Mutating a minibinder against an Aeromonas DsbE protein

The target was a DsbE family thiol:disulfide interchange protein from Aeromonas, possibly a single domain of it.

Target sequence: LFGGAPIYTAALKGEPFVLNVWASWCPNCRAEHPLLGELASAVPLYGLNYRDKGDAARAWLAEAGNPYRAVLADPDGRLALELGVYGTPETYLFAGDGTLLTRHTGLLTREIWQRQFAPLLAKARSNSASQPEVEREVEREVKRQVQESKP

Starting binder, 68 residues: MTEEEAKEKVKELFDVDDLELVDKLPDGSYYFFRGKNGDIISLTSNSLDGKEKFFVYDKKKKKLFILN

Co-folded model of the target and the binder:
Amino acid sequence: LFGGAPIYTAALKGEPFVLNVWASWCPNCRAEHPLLGELASAVPLYGLNYRDKGDAARAWLAEAGNPYRAVLADPDGRLALELGVYGTPETYLFAGDGTLLTRHTGLLTREIWQRQFAPLLAKARSNSASQPEVEREVEREVKRQVQESKP
Amino acid sequence: MTEEEAKEKVKELFDVDDLELVDKLPDGSYYFFRGKNGDIISLTSNSLDGKEKFFVYDKKKKKLFILN
């Protein structure tokens, strides 16, 4: 505890977010794109541009709209390999602490989102909405431990 | 970013020591580090929109962090 407190920074207490693995050459990625535009208003959405050319990817987003807060270019698939991605599209939901909550391989539909993603997102947000209370409880516990160690 | 800068960012966010470079891209947009205890952490900043973003993936714990 002493001297080690900065290890778990505010970056570990972010909000839930979606990672969508896509490519401009991917027909199903193009097919789900309108849904992604709708979801971007409801949840932080990030793109992993899988084994694509940057100018082609930018051209597609200019044409169809860019729903992503940021897009990671992965032209050689190195990050995708580390994540266990086998193709496109794939959609991942992460909790604020980085934990993977669910994934879907293939075309994302409104039905799949509502059945598989939305309930987990709502649960994760309920936990995030109580985050200040959790932080106070952690702070109280730390203070209790320090007080108990005093003579 | 340089290898040293990437290591410092990883150390700042995680309590890891003795990071060894396993792989990188020449343009400094991707680094793959291995820690002494087998932790494997990748850092990438290759954003399409030109805005600086850091995606840090802890491979051992299977956690993804998106940083400023």

The site combined hydrophobic strand residues, including Phe17, Tyr46, Leu72 and Phe94, with a helix bearing Arg78, Glu82 and Leu83. The binder met it with its own strands and loops. All structures and binding outcomes here were computed, not measured. Each step mutated the best design so far, called the incumbent, and was compared with it.

Step 1. Glu12Asp left the predicted stability essentially unchanged. Both acids, in the binder's first helix, only grazed the target's Thr9, so shortening the side chain had little to affect. The incumbent stayed.

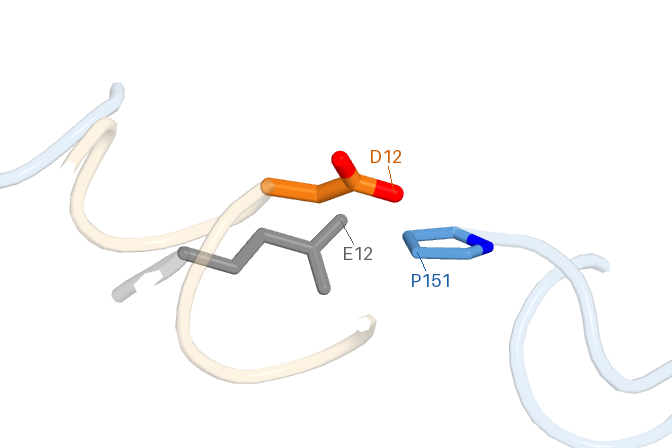
Glu12Asp with the target's Pro151; close-ups show the old side chain in gray, the new one in orange and target residues in blue. In every panel, a dashed line is a polar contact in that particular model; the discussion ignores those that don't recur across predictions.

Step 2. Lys53Val was predicted to stabilize the complex greatly and gave a new incumbent. Both loop residues packed against the target's Ala70, but the pose shifted. Binder Phe55 gained the target's Leu19 and Leu79, and binder Leu48 formed a backbone hydrogen bond to target Arg58. Replacing a long, charged side chain with a compact hydrophobic one may have let the surrounding surface settle closer.

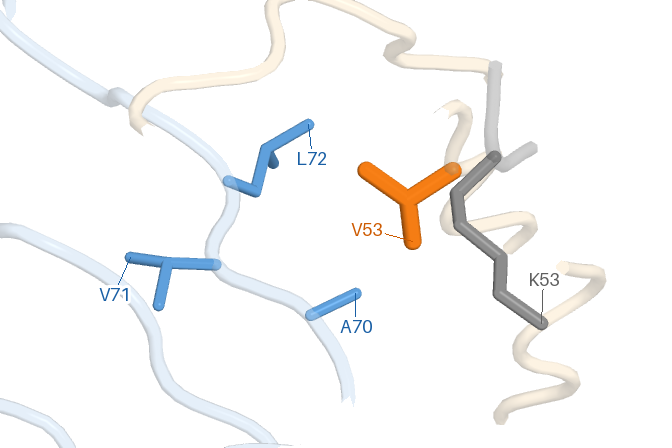
Lys53Val with the target's Ala70, Val71 and Leu72.

Step 3. Tyr57Trp was neither favored nor disfavored by the calculation. On the binder's fourth strand, tryptophan kept tyrosine's contacts with the target's Leu79, Glu82 and Leu83, reached Phe94 and hydrogen-bonded to the Glu82 backbone. The extra contacts brought no evident benefit, and tyrosine stayed.

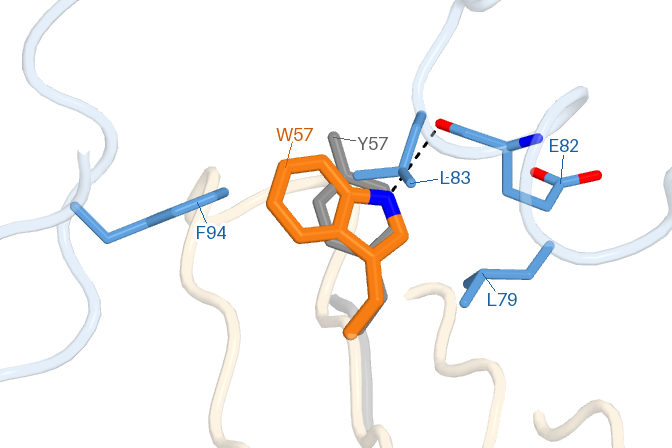
Tyr57Trp with the target's Leu79, Glu82, Leu83 and Phe94.

Step 4. The calculation favored Thr44Leu, which was carried forward. Threonine, on the binder's third strand, had packed only on the target's Leu72, whereas leucine also reached Asp74 and Leu79. The longer, nonpolar side chain probably filled the space between the two target leucines better. Binder Asp49 and Lys62 also gained hydrogen bonds to the target's backbone.

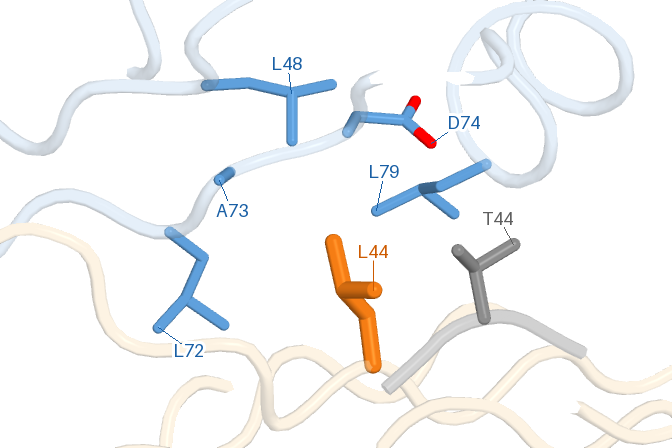
Thr44Leu with the target's Leu48, Leu72, Ala73, Asp74 and Leu79.

Step 5. Tyr57Trp, now on the Leu44 background, made no appreciable difference to predicted stability. It again added packing on the target's Phe94 and a hydrogen bond to the Glu82 backbone, but either aromatic ring seemed adequate. The incumbent was retained.

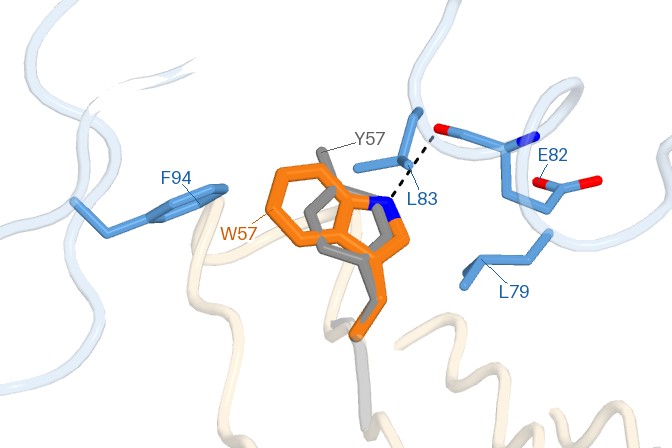
Tyr57Trp with the target's Leu79, Glu82, Leu83 and Phe94.

Step 6. Together, Leu13Met, Ser45Glu, Asn46Phe and Ser47Gly were predicted to destabilize the complex severely and were dropped. Binder Asn46 had packed on the target's Ala73 and hydrogen-bonded to its backbone; phenylalanine held no steady contact. Glu45 picked up a bond to that backbone, but the pose shifted and binder Leu25 and Tyr30 left target Arg78. Disruption of the 45–47 loop was a plausible cause, though no mutation was isolated.

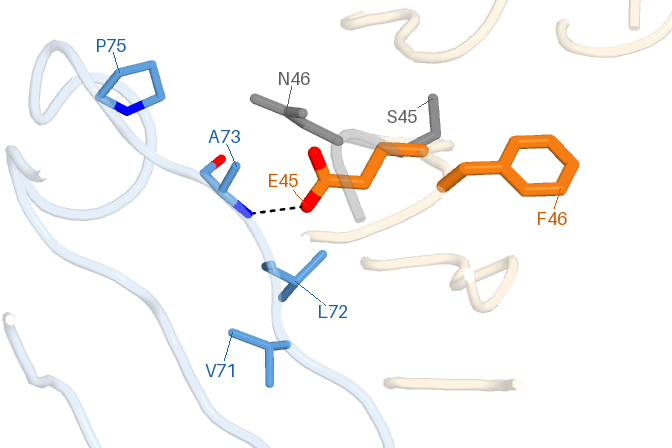
Ser45Glu and Asn46Phe with the target's Val71, Leu72, Ala73 and Pro75.

Step 7. The calculation strongly disfavored the combination of Lys24Arg, Leu25Ala, Tyr30Phe and Asn46Tyr, so the incumbent stood. Binder Phe30 still packed on the target's Arg78, but the small Ala25 lost that contact. Binder Tyr46 kept the backbone-to-backbone bond with target Ala73 while losing asparagine's other hydrogen bond and its packing. Either loss could have contributed.

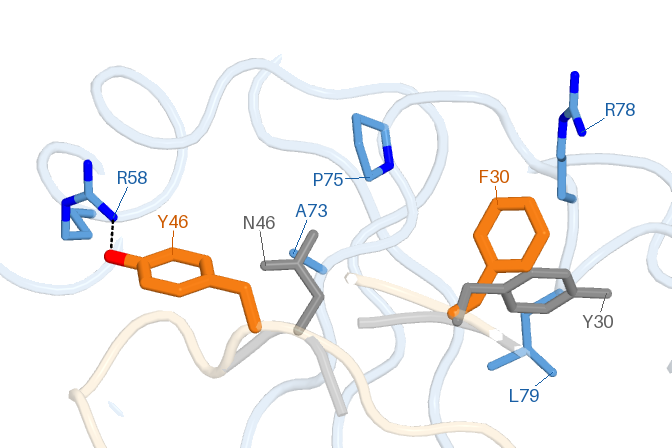
Asn46Tyr and Tyr30Phe with the target's Arg58, Ala73, Pro75, Arg78 and Leu79.

Step 8. Glu12Phe, Leu13Met, Tyr57Met and Lys63Trp were jointly predicted to be highly destabilizing and were discarded. No reliable pose emerged, so the new contacts could not be read. The set removed the binder's aromatic ring at 57 and the Lys63 charge that had paired with target Asp97, but the cause remained uncertain.

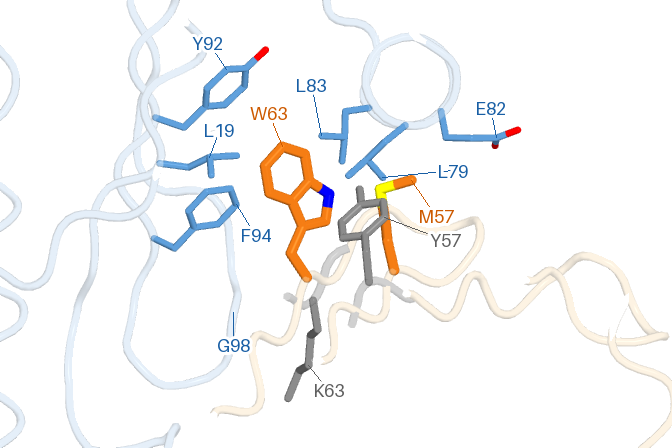
Lys63Trp and Tyr57Met with the target's Leu19, Leu79, Glu82, Leu83, Tyr92, Phe94 and Gly98.

Step 9. Tyr30Phe, Phe32Lys, Phe55Met and Tyr57Trp together were predicted to stabilize the complex, and all four entered the incumbent. On the binder's second strand, Phe30 added the target's Leu79 to its Arg78 contact, and Lys32 formed a salt bridge with Glu82, where phenylalanine had merely packed. Binder Met55 kept the target's Leu19, Leu72 and Leu79 but gave up Gly47 and Leu48, while Trp57 made its earlier contacts. Since tryptophan alone had been neutral, the gain probably came from the other mutations or from their combination with it.

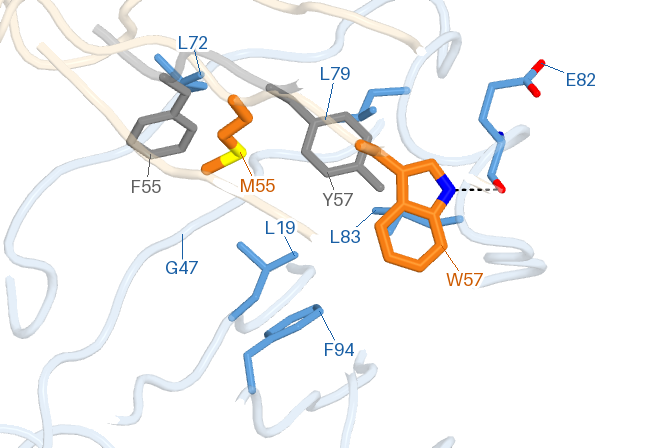
Phe55Met and Tyr57Trp with the target's Leu19, Gly47, Leu72, Leu79, Glu82, Leu83 and Phe94.

Step 10. Lys62Phe was disfavored by the calculation and was not kept. Lysine, on the binder's fifth strand, had packed on the target's Leu100 and paired with its backbone. Phenylalanine instead packed among Phe17, Leu19, Leu83 and Phe94, and its backbone bonded to Gly98. Meanwhile, binder Leu48 lost its bond to target Arg58, and Asp49 its packing on Ala70 and Val71. Burying the ring apparently rearranged the strand pairing at the expense of the loop.

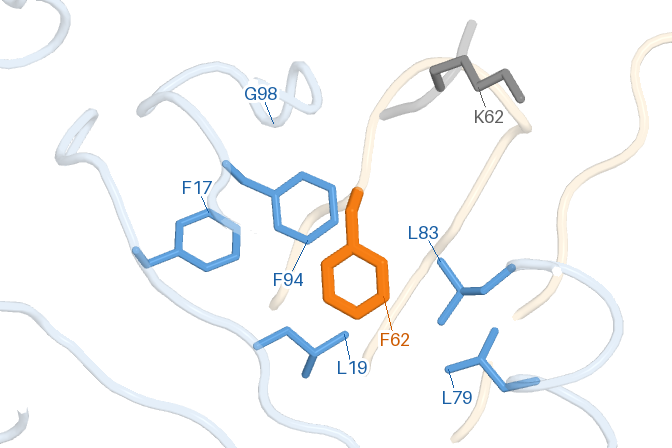
Lys62Phe, with the old binder laid onto the new pose, near the target's Phe17, Leu19, Leu79, Leu83, Phe94 and Gly98.

Step 11. Predicted stability hardly moved with Leu25Met, and leucine remained. On the binder's first strand, methionine preserved packing on the target's Arg78 and added Asp76. Either side chain seemed able to lie along the arginine.

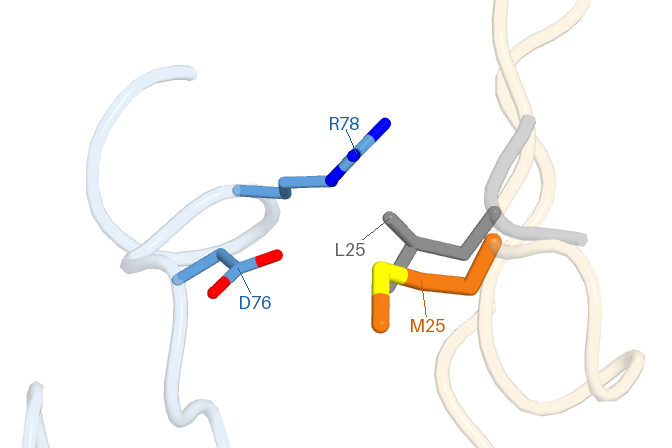
Leu25Met with the target's Asp76 and Arg78.

Step 12. Ser42Gln, Ser47Thr, Lys51Ser and Ile66Thr as a group were strongly disfavored by the calculation and set aside. Binder Gln42 gained a hydrogen bond to the target's Glu82, but Ser51 lost lysine's hold on Ala70 and the Arg69 backbone. Binder Thr66 still met the target's Phe17 and Tyr46, though with a smaller, more polar side chain. The pose shifted, loosening binder Asn46 from target Ala73. These losses probably outweighed the new bond.

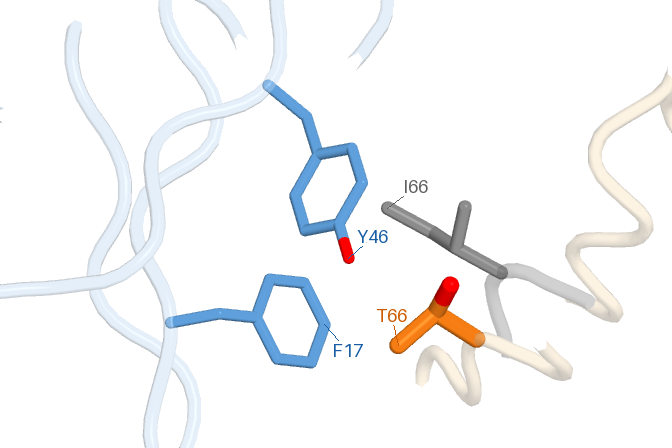
Ile66Thr with the target's Phe17 and Tyr46.

Step 13. The set Glu12His, Leu13Arg, Lys24Asn and Ile40Val was neutral in the calculation, leaving the incumbent in place. Binder position 13 lost its packing on the target's Tyr8, and the other three had made only glancing contacts, suggesting that all four were peripheral.

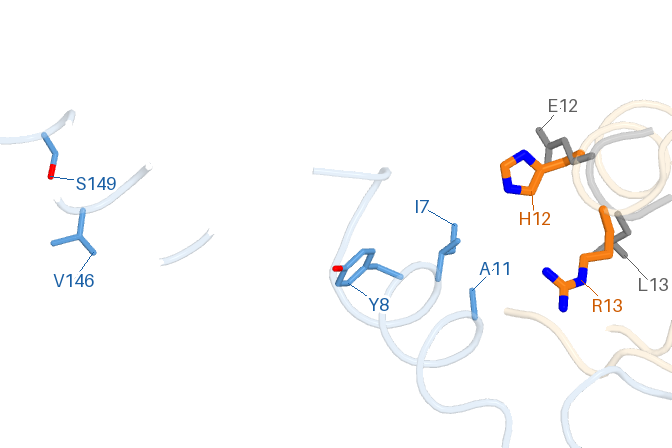
Glu12His and Leu13Arg with the target's Ile7, Tyr8, Ala11, Val146 and Ser149.

Step 14. Lys24Glu had no clear effect on predicted stability and was not adopted. Lysine had only brushed the target's Arg78. Glutamate bonded to it through the binder's backbone, but the reversed charge produced no salt bridge.

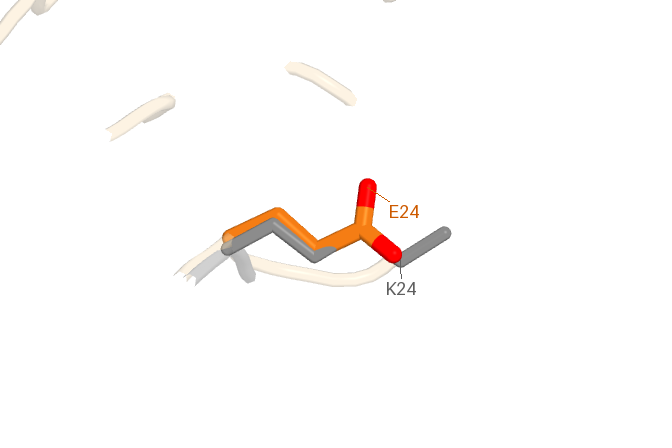
Lys24Glu, with no target residue near enough to be drawn.

Step 15. With Leu13Tyr, the complex was predicted to be about as stable as before. This residue of the binder's helix traded packing on the target's Tyr8 for Leu12, seemingly an even exchange. The incumbent held.

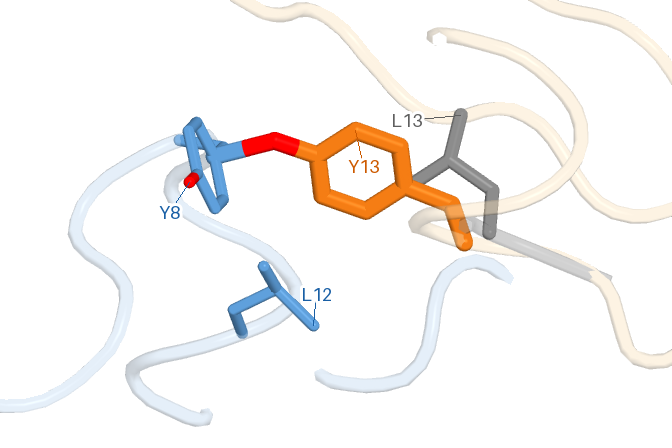
Leu13Tyr with the target's Tyr8 and Leu12.

Step 16. Leu48Phe, Asp49Phe, Lys59Pro and Ile66Glu were predicted to destabilize the complex greatly and were rejected. Binder Leu48 had nestled among the target's Trp22, Asn49, Gly54, Ala57, Arg58, Val71 and Ala73, pairing with the Val71 backbone. Phenylalanine, perhaps too bulky, kept only Arg58, while Phe49 took over part of that surface in a shifted pose. Binder Pro59 lost the salt bridge to target Glu82, and Glu66 hydrogen-bonded to Tyr46 but left Phe17. The individual costs could not be separated.

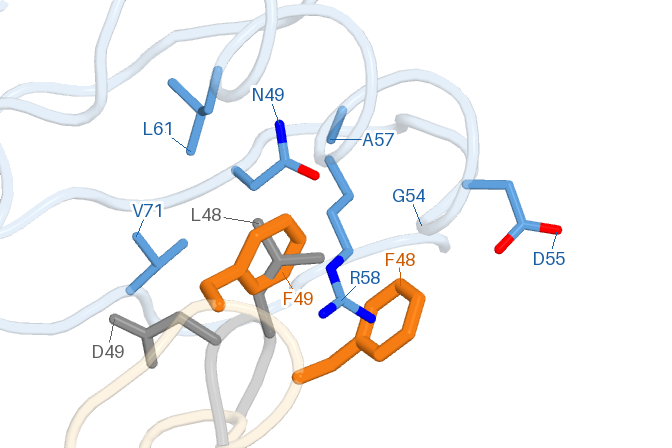
Leu48Phe and Asp49Phe with the target's Asn49, Gly54, Asp55, Ala57, Arg58, Leu61 and Val71.

The best design was the incumbent from step 9, carrying Tyr30Phe, Phe32Lys, Thr44Leu, Lys53Val, Phe55Met and Tyr57Trp. The calculation greatly favored it over the start and modelled its interface with confidence.

Final binder: MTEEEAKEKVKELFDVDDLELVDKLPDGSFYKFRGKNGDIISLLSNSLDGKEVFMVWDKKKKKLFILN

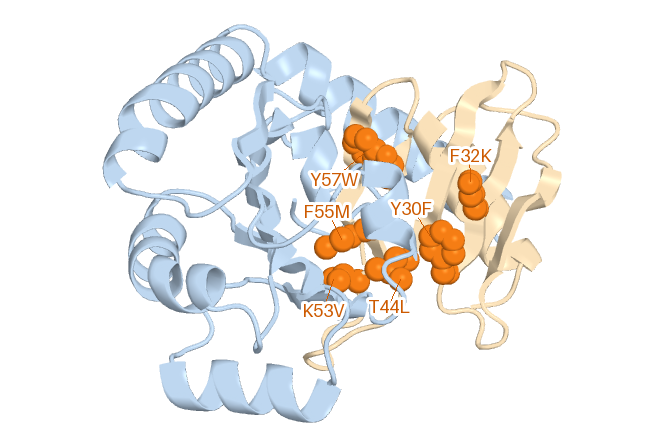
The final complex, with the target in pale blue, the binder in pale orange and side chains that differ from the start as orange spheres.

Against this target, the predictions most clearly favored a compact hydrophobic residue at binder position 53, beside target Ala70, and leucine at 44, spanning target Leu72 and Leu79. They accepted either tyrosine or tryptophan at 57, and favored Phe30, Lys32 and Met55 as a set with Trp57. The preferred model also kept the binder's Asn46, Leu48, Asp49 and Lys51 hydrogen-bonded to the target's backbone between Arg69 and Ala73, and its hydrophobic Ile66 against target Phe17 and Tyr46. Complementary charges completed the interface: binder Asp23 with Arg78, Lys32 and Lys59 with Glu82, and Lys63 with Asp97.

The predictions argued against phenylalanine at binder position 62 and, on evidence from combined mutations only, against aromatic residues at 46, 48 and 49 or giving up the lysines at 51, 59 and 63. Changes confined to 12, 13, 24 and 40 mattered little, and added contacts alone did not ensure a more stable predicted complex.